The target is a diphthamide synthase domain-containing protein from unclassified Candidatus Bathyarchaeota.

Target sequence: MKVAALFSGGKDSTLAARLVEEEGHDLRCLVTMRSGNPDSYMFHTVNVEAAGLQAEAWGKRWVQAWTQGEKERELDDLKAALEGLPVDGVVSGAIASSYQRDRVERVCGELELTHMSPLWGRGREELLRAVLGEGMKVIFTAVAAQGLDESWLGAELDETAVKRLLQLNAEYGVDPCGEGGEYETLVLDAPWFRRKIVVSKAEKTWDGVSGRYVISEAHLHPKA

Starting minibinder: RLEEIVRDLADHMTDEQAARLPAAAREHPERFLELFAELRRQGYGGDRKRLLWAARAFVFEMEQ

Computed backbone of the complex, before any changes:
């Protein structure tokens, strides 16, 4: 099946897109919804230039679409972005939010597209282990949860981080995959990337309970 | 008001988190509103990540 992936550049959207590609689907494009609203209901306000670099690194067509981030209009904007794409299906990285998954499902139903959510209902440790097992290099770009402090910003999602996220789930109810808004990630490299992303300039912001790793310069570099 | 705040936050959570928040807020409505009023006074009213942080902490605390 020819598919488009809803692509934020984080671990979940990247893993979901790769899984459908590994199943033999034809991943035609990565679709990034751009928003000026930091409180977007369905779409993260992301380092958008990084998503373009990721698409180039992966060797996929990058499709950008705009939304003002208003709750009722986000679906219309998503529908406009998907309409006319040369695909039969859409893959999303939804894990455990019916609000998010069902809104994508509605748009796909209206456009007669198959909606694939390969991560849906999977165990959180299983998904984190899959990210590591696929060889993805992932950094944390935002944190907003008890137990996640400034030291997490820019750090790699590695085995130590996975164990700590599972502890924080037990201690404070933190969703280990960040599906409740606990953290955001960015994929810098993967085995299927032709090139890797190198961050050359970034700054941390921290307000005592939440923070961001704000990337201002990043570039593609050759892999050995 | 309370129901609107709870509903808005729940739309940004996992299904499990979203199910627990309304019950906790209904059980402890004055405590819930005091927390969010204080966050708004401190200038956090428009920062959804901080509000979600506070909501998750509130549910955890009330269930102790």
């Amino acid at each position: 099946m020819k598919v488009a992936a809803l692509f934020s550049g984080g671990k979940d959207s990247t893993l979901a897109a790769r899984l459908v590609e590994e199943e033999g689907h034809d991943l035609r494009c990565l679709v990034t919804m751009r928003s000026g609203n930091p409180d977007s209901y369905m779409f993260h306000t992301v380092n958008v230039e990084a998503a373009g670099l990721q698409a180039e690194a992966w060797g996929k067509r990058w499709v950008q679409a705009w939304t003002q981030g208003e709750k009722e209009r986000e679906l219309d904007d998503l529908k406009a972005a998907l309409e006319g794409l040369p695909v039969d299906g859409v893959v999303s990285g939804a894990i455990a939010s019916s609000y998010q998954r069902d809104r994508v499902e509605r748009v796909c139903g209206e456009l007669e597209l198959t909606h694939m959510s390969p991560l849906w209902g999977r165990g959180r440790e299983e998904l984190l282990r899959a990210v590591l097992g696929e060889g993805m290099k992932v950094i944390f770009t935002a944190v907003a949860a008890q137990g996640l402090d400034e030291s997490w910003l820019g750090a790699e999602l590695d085995e130590t981080a996975v164990k700590r996220l599972l502890q924080l789930n037990a201690e404070y109810g933190v969703d280990p995959c960040g599906e409740g808004g606990e953290y955001e990630t960015l994929v810098l490299d993967a085995p299927w990337f032709r090139r890797k992303i190198v961050v050359s300039k970034a700054e941390k912001t921290w307000d005592g309970v939440s923070g961001r790793y704000v990337i201002s310069e990043a570039h593609l570099h050759p892999k050995a | 008001r309370l129901e609107e705040i709870v509903r808005d936050l729940a739309d940004h959570m996992t299904d499990e988190q979203a199910a627990r928040l309304p019950a906790a807020a209904r059980e402890h409505p004055e405590r819930f509103l005091e927390l969010f009023a204080e966050l708004r006074r401190q200038g956090y009213g428009g920062d959804r990540k901080r509000l979600l942080w506070a909501a998750r902490a509130f549910v955890f605390e009330m269930e102790q």

All structures and outcomes here come from computational predictions, not from measurements.

The first mutant carries K49M, in binder helix 4, where Lys49 lies against target Ala144 and forms a salt bridge with Glu184. The edit is predicted to strengthen binding greatly, and this becomes the working design. Methionine keeps both neighbors and also reaches target Ala142, Val143 and Tyr183, so nonpolar packing probably outweighs the lost charge pair. Elsewhere, binder Tyr44 and the Asp11 backbone gain hydrogen bonds to target Asp207 and Gln100, respectively, while binder Asp8 and His12 lose touch with target Tyr41.

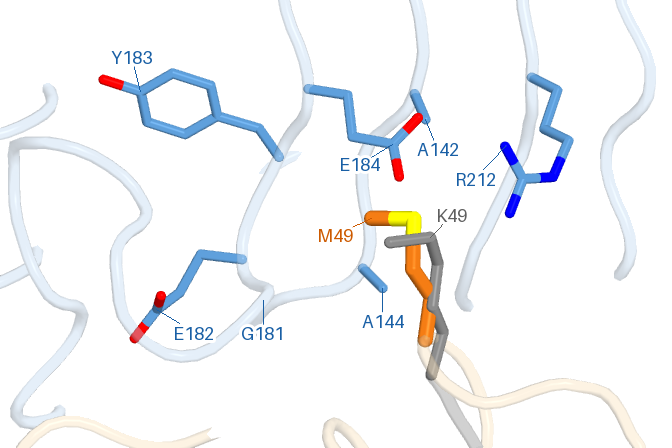
K49M near target Ala142, Ala144, Tyr183 and Glu184, with the old side chain gray, the new one orange and target residues blue. Dashes in these pictures mark polar contacts in a single prediction; the text goes by what most predictions agree on, which may be fewer bonds.

M49W puts a bulky ring system where that methionine meets target Ala142 through Ala144, Tyr183 and Glu184. The mutant ranks far worse. Tryptophan reaches target Arg212 but loses Val143 and Tyr183, and the new hydrogen bonds from binder Asp11 and Tyr44 disappear. A rigid indole seems unable to follow this surface as methionine does.

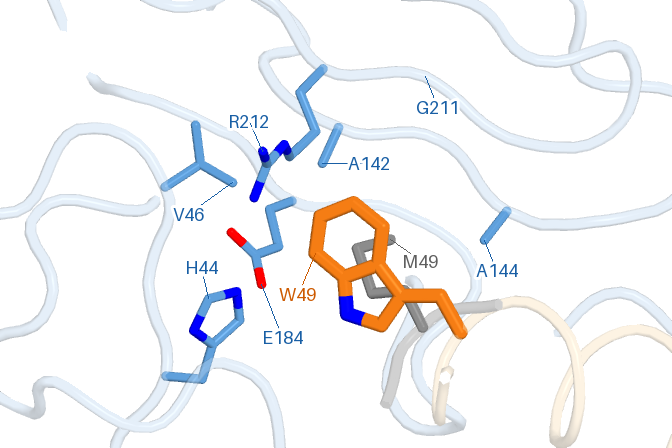
M49W among target Ala142, Ala144, Glu184 and Arg212.

D15M alters binder helix 2. Asp15 rests against target Ser97 and Ser98, hydrogen bonds to the side chain and backbone of Ser98, and pairs backbone to backbone with Ala96. Predicted binding is much weaker. The mutant cannot be placed reliably on the target, plausibly because methionine lacks the oxygens that hold this loop.

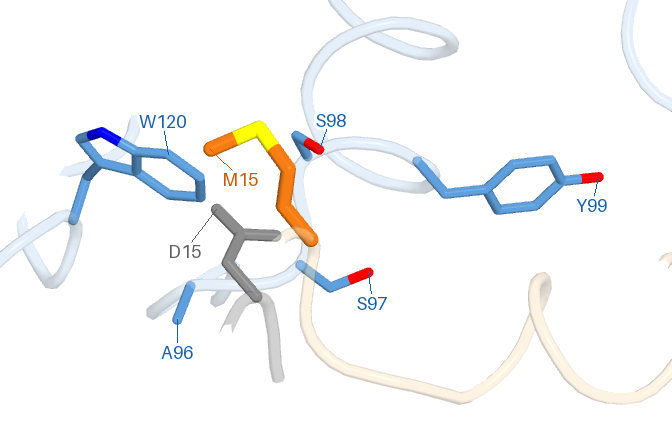
D15M beside target Ala96, Ser97 and Ser98.

T14W changes the adjacent binder loop residue, a threonine nestled against target Ala96, Asp175 and Glu179. The calculation strongly disfavors it. No dependable model of the complex emerges, but tryptophan is probably too large for the space.

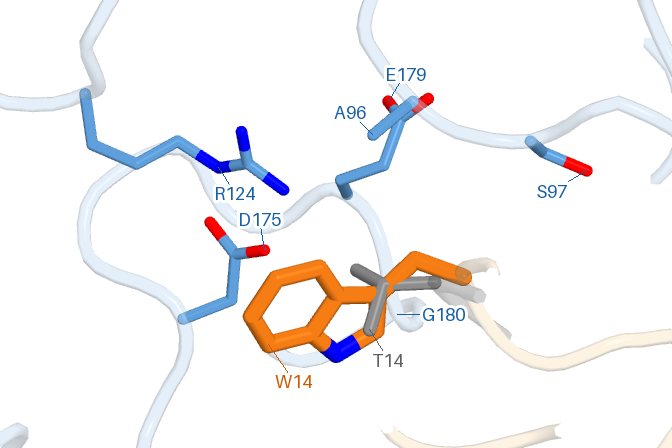
T14W with target Ala96, Asp175 and Glu179.

D15E keeps the charge of binder Asp15 while lengthening the side chain that bonds to target Ser98. This is predicted to diminish binding sharply, and the binder's placement becomes uncertain. Charge alone appears insufficient: an extra methylene may carry the carboxylate past its partners.

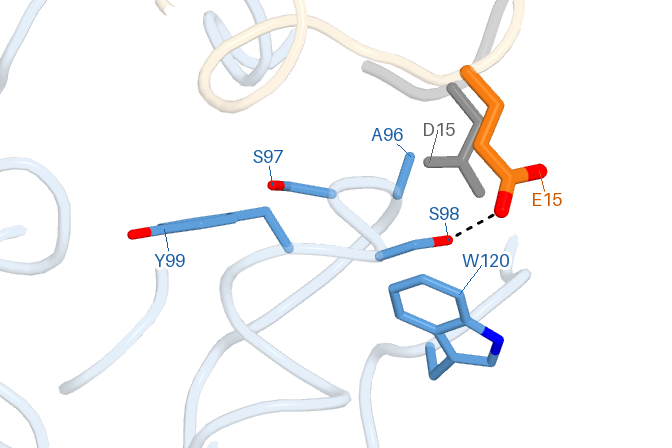
D15E next to target Ser97, Ser98 and Tyr99.

R50D reverses a charge in binder helix 4, where Arg50 forms a salt bridge with target Asp207 and touches Val209. The mutant ranks worse. The aspartate hydrogen bonds to target Ser210, and binder Asp47 gains a salt bridge to target Arg212. These gains likely fail to offset replacing attraction to Asp207 with repulsion.

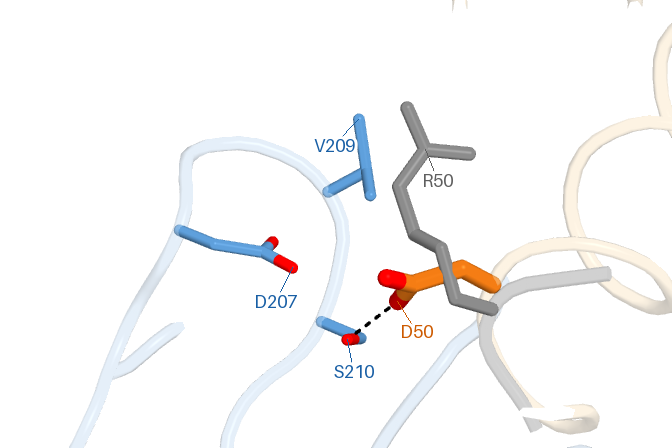
R50D facing target Asp207, Val209 and Ser210.

R56K exchanges one positive residue for another in the same helix. Binder Arg56 forms a salt bridge with target Glu182 and hydrogen bonds to the backbones of Ala144 and Gly180. Predicted binding is far weaker. Lysine retains the links to Glu182 and Gly180 but loses Ala144, suggesting that arginine's branched tip matters because it spans both backbone sites.

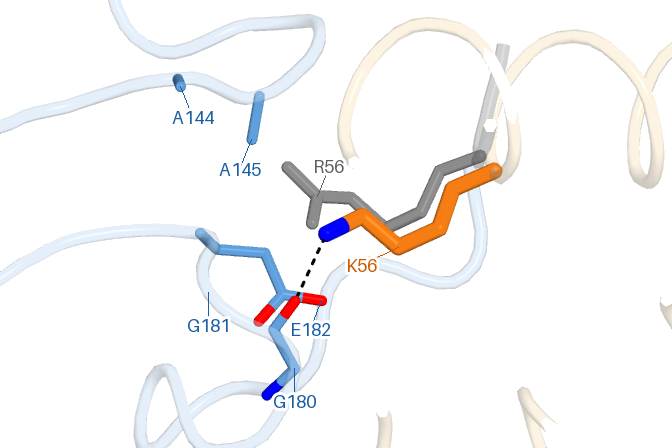
R56K with target Ala144, Gly180 and Glu182.

F60Y adds a hydroxyl to binder Phe60, which leans on target Tyr172 from helix 4. The ranking is essentially unchanged, and the working design keeps phenylalanine. Tyrosine makes the same contact, so the ring presumably does the work in both.

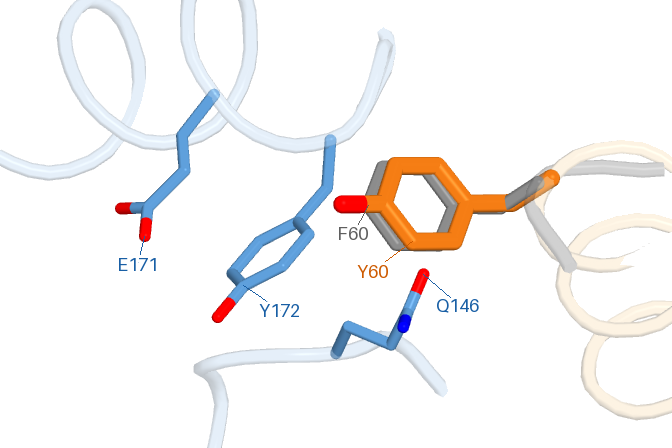
F60Y near target Gln146, Glu171 and Tyr172.

Q17K introduces a positive charge in binder helix 2, where Gln17 hydrogen bonds to target Glu182. The edit is predicted to weaken binding greatly, leaving no trustworthy structure to explain why. Although lysine might seem to suit a glutamate, binder Arg56 already pairs with this one, and another positive charge may be unwelcome.

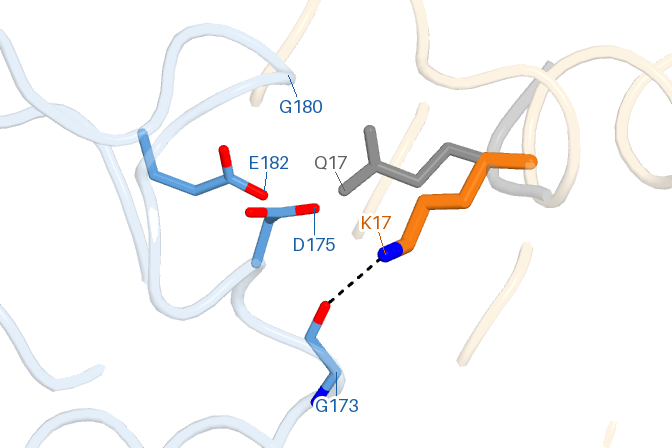
Q17K beside target Asp175, Gly180 and Glu182.

D15H places an imidazole ring where binder Asp15 holds the target's Ala96 to Ser98 stretch. It ranks far worse, and its binding geometry is unresolved. Histidine can form hydrogen bonds, but probably cannot reproduce those of a compact, negatively charged carboxylate.

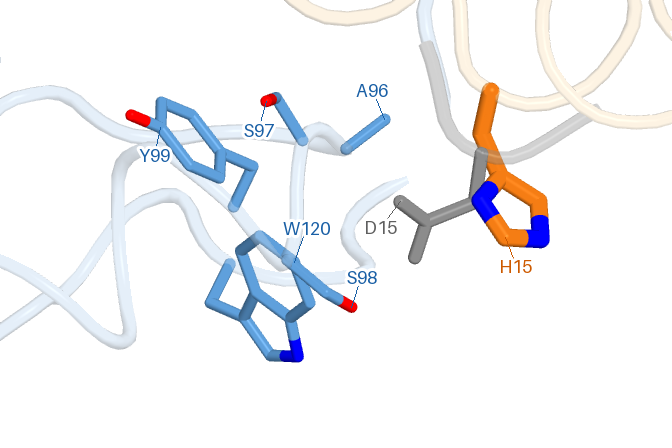
D15H laid onto the working design's pose, near target Ala96, Ser97 and Ser98.

W53Y trims an aromatic residue in binder helix 4. In the working design, Trp53 covers target Ala144, Ala145 and Val209. The calculation favors the edit, which joins K49M in the working design. Tyrosine preserves those contacts and adds target Gln146, perhaps because its smaller ring settles more comfortably here.

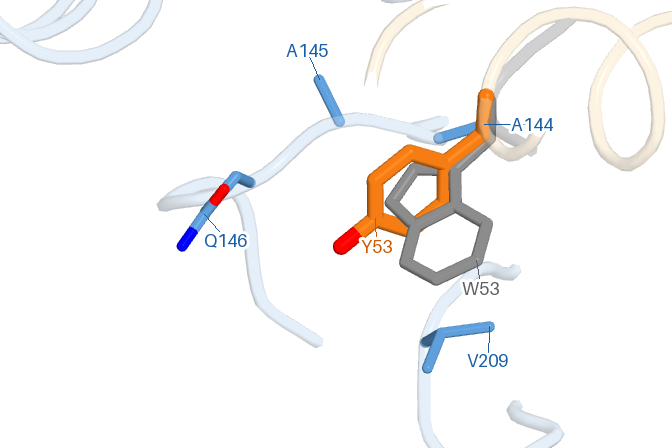
W53Y against target Ala144, Ala145, Gln146 and Val209.

Y53K replaces that ring, spread over target Ala144 through Gln146 and Val209, with a flexible, charged chain. Predicted binding is weaker, so tyrosine stays. Lysine hydrogen bonds to the Val209 backbone and still touches both alanines, but loses Gln146. Its slender chain likely covers this largely nonpolar patch less well.

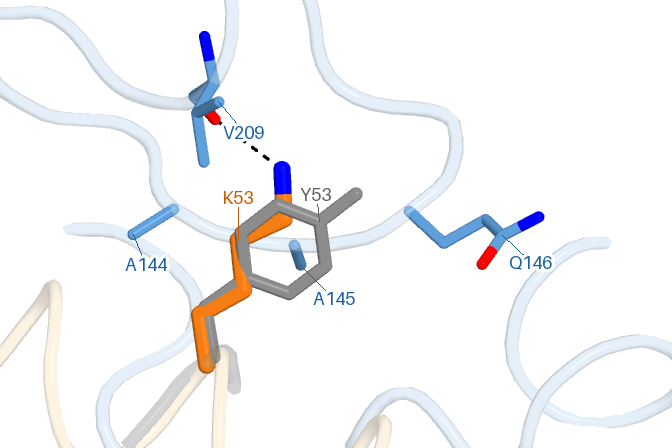
Y53K with target Ala144, Ala145, Gln146 and Val209.

M49R returns a positive charge to binder position 49, where methionine contacts target Ala142 through Ala144, Tyr183 and Glu184. The mutant is heavily disfavored by the calculation. Arginine forms a salt bridge with Glu184, but gives up Val143 and Tyr183 and sits close to target Arg212. Poorer packing and charge repulsion probably both contribute.

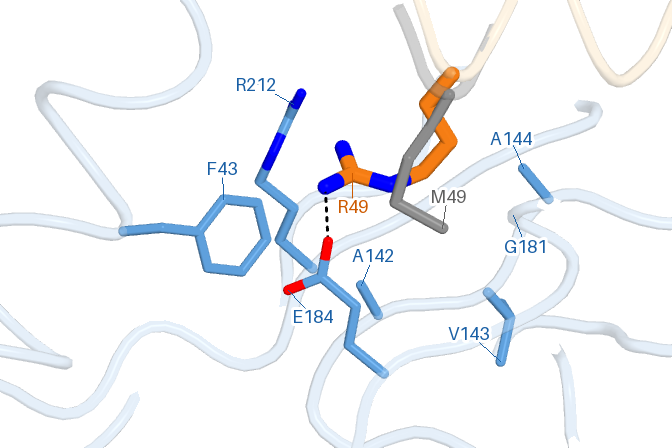
M49R among target Ala142, Ala144, Glu184 and Arg212.

R56L substitutes a nonpolar side chain for binder Arg56, the partner of target Glu182 and the Ala144 and Gly180 backbones. It ranks far worse and yields no reliable bound arrangement. Leucine's side chain offers neither hydrogen bonds nor charge, which likely explains the loss.

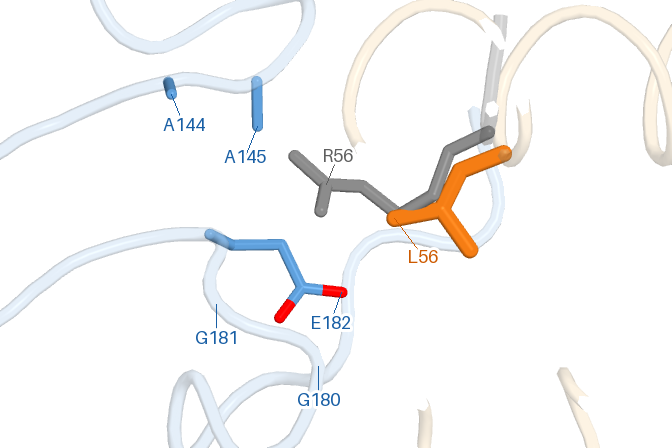
R56L near target Ala144, Gly180 and Glu182.

A57V enlarges binder Ala57, a helix 4 residue with no consistent target contact. The edit is predicted to boost binding and is carried into the working design. Valine reaches target Gln146, apparently extending the packed surface beside binder Tyr53, one helical turn away.

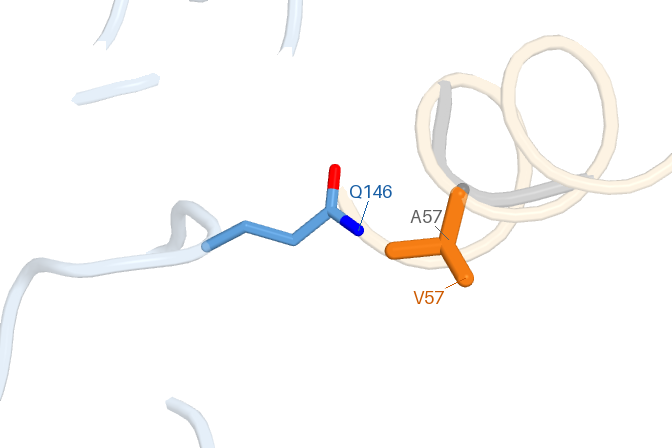
A57V next to target Gln146.

D15S puts a small, neutral hydroxyl in place of the binder carboxylate that bonds to target Ser98 and lies along Ser97. Predicted binding is much weaker. Serine still hydrogen bonds to target Ala96 and Ser98, but the packing against Ser97 and Ser98 is gone, as is the bond from binder Asp11 to target Gln100. Together, the mutants here suggest that aspartate's size and charge both matter.

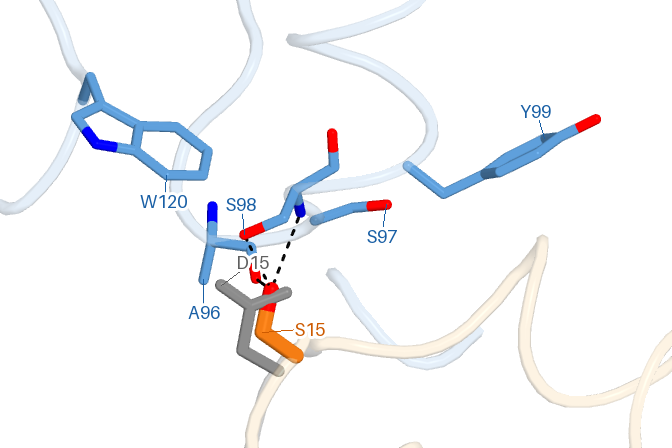
D15S beside target Ala96, Ser97 and Ser98.

M13V edits a binder loop residue whose backbone hydrogen bonds to target Ser97. The mutant ranks far worse. Valine touches target Gly180, but the Ser97 bond is lost. Branching close to the main chain may shift the loop, which would let a side-chain edit break a backbone contact.

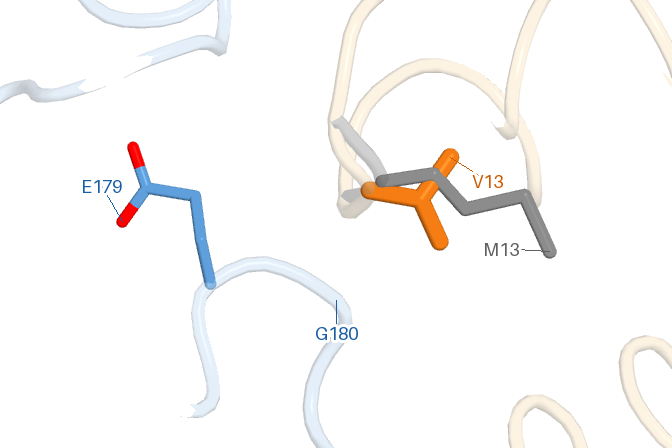
M13V near target Glu179 and Gly180.

The best design in the series is K49M/W53Y/A57V, which ranks far better than the start and has a confidently predicted interface.

Its sequence: RLEEIVRDLADHMTDEQAARLPAAAREHPERFLELFAELRRQGYGGDRMRLLYAARVFVFEMEQ

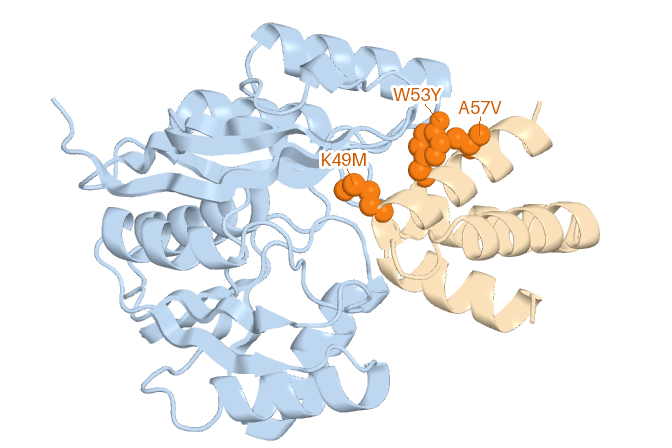
The whole final complex, with the target pale blue, the binder pale orange and the side chains changed by K49M/W53Y/A57V as orange spheres.

Against this target, the predictions favor well-fitted packing along binder helix 4. Position 49 does best with flexible, nonpolar methionine against the target strands bearing Ala142 and Tyr183. Position 53 suits a medium-sized aromatic ring over target Ala144 through Gln146 and Val209, and valine at 57 adds contact with Gln146. At binder position 60, phenylalanine and tyrosine serve about equally against target Tyr172.

The predictions also favor keeping the binder's polar anchors: Asp15 at target Ser98, Gln17 at target Glu182, Arg50 opposite target Asp207, and Arg56 joining target Glu182 to the Ala144 and Gly180 backbones. The binder loop fares best with Met13 and a compact Thr14. The changes to avoid in the binder are tryptophan at 14 or 49, positive charge at 17, 49 or 53, negative charge at 50, and valine at 13. At Asp15 and Arg56, even replacements that preserve the charge are predicted to weaken binding greatly.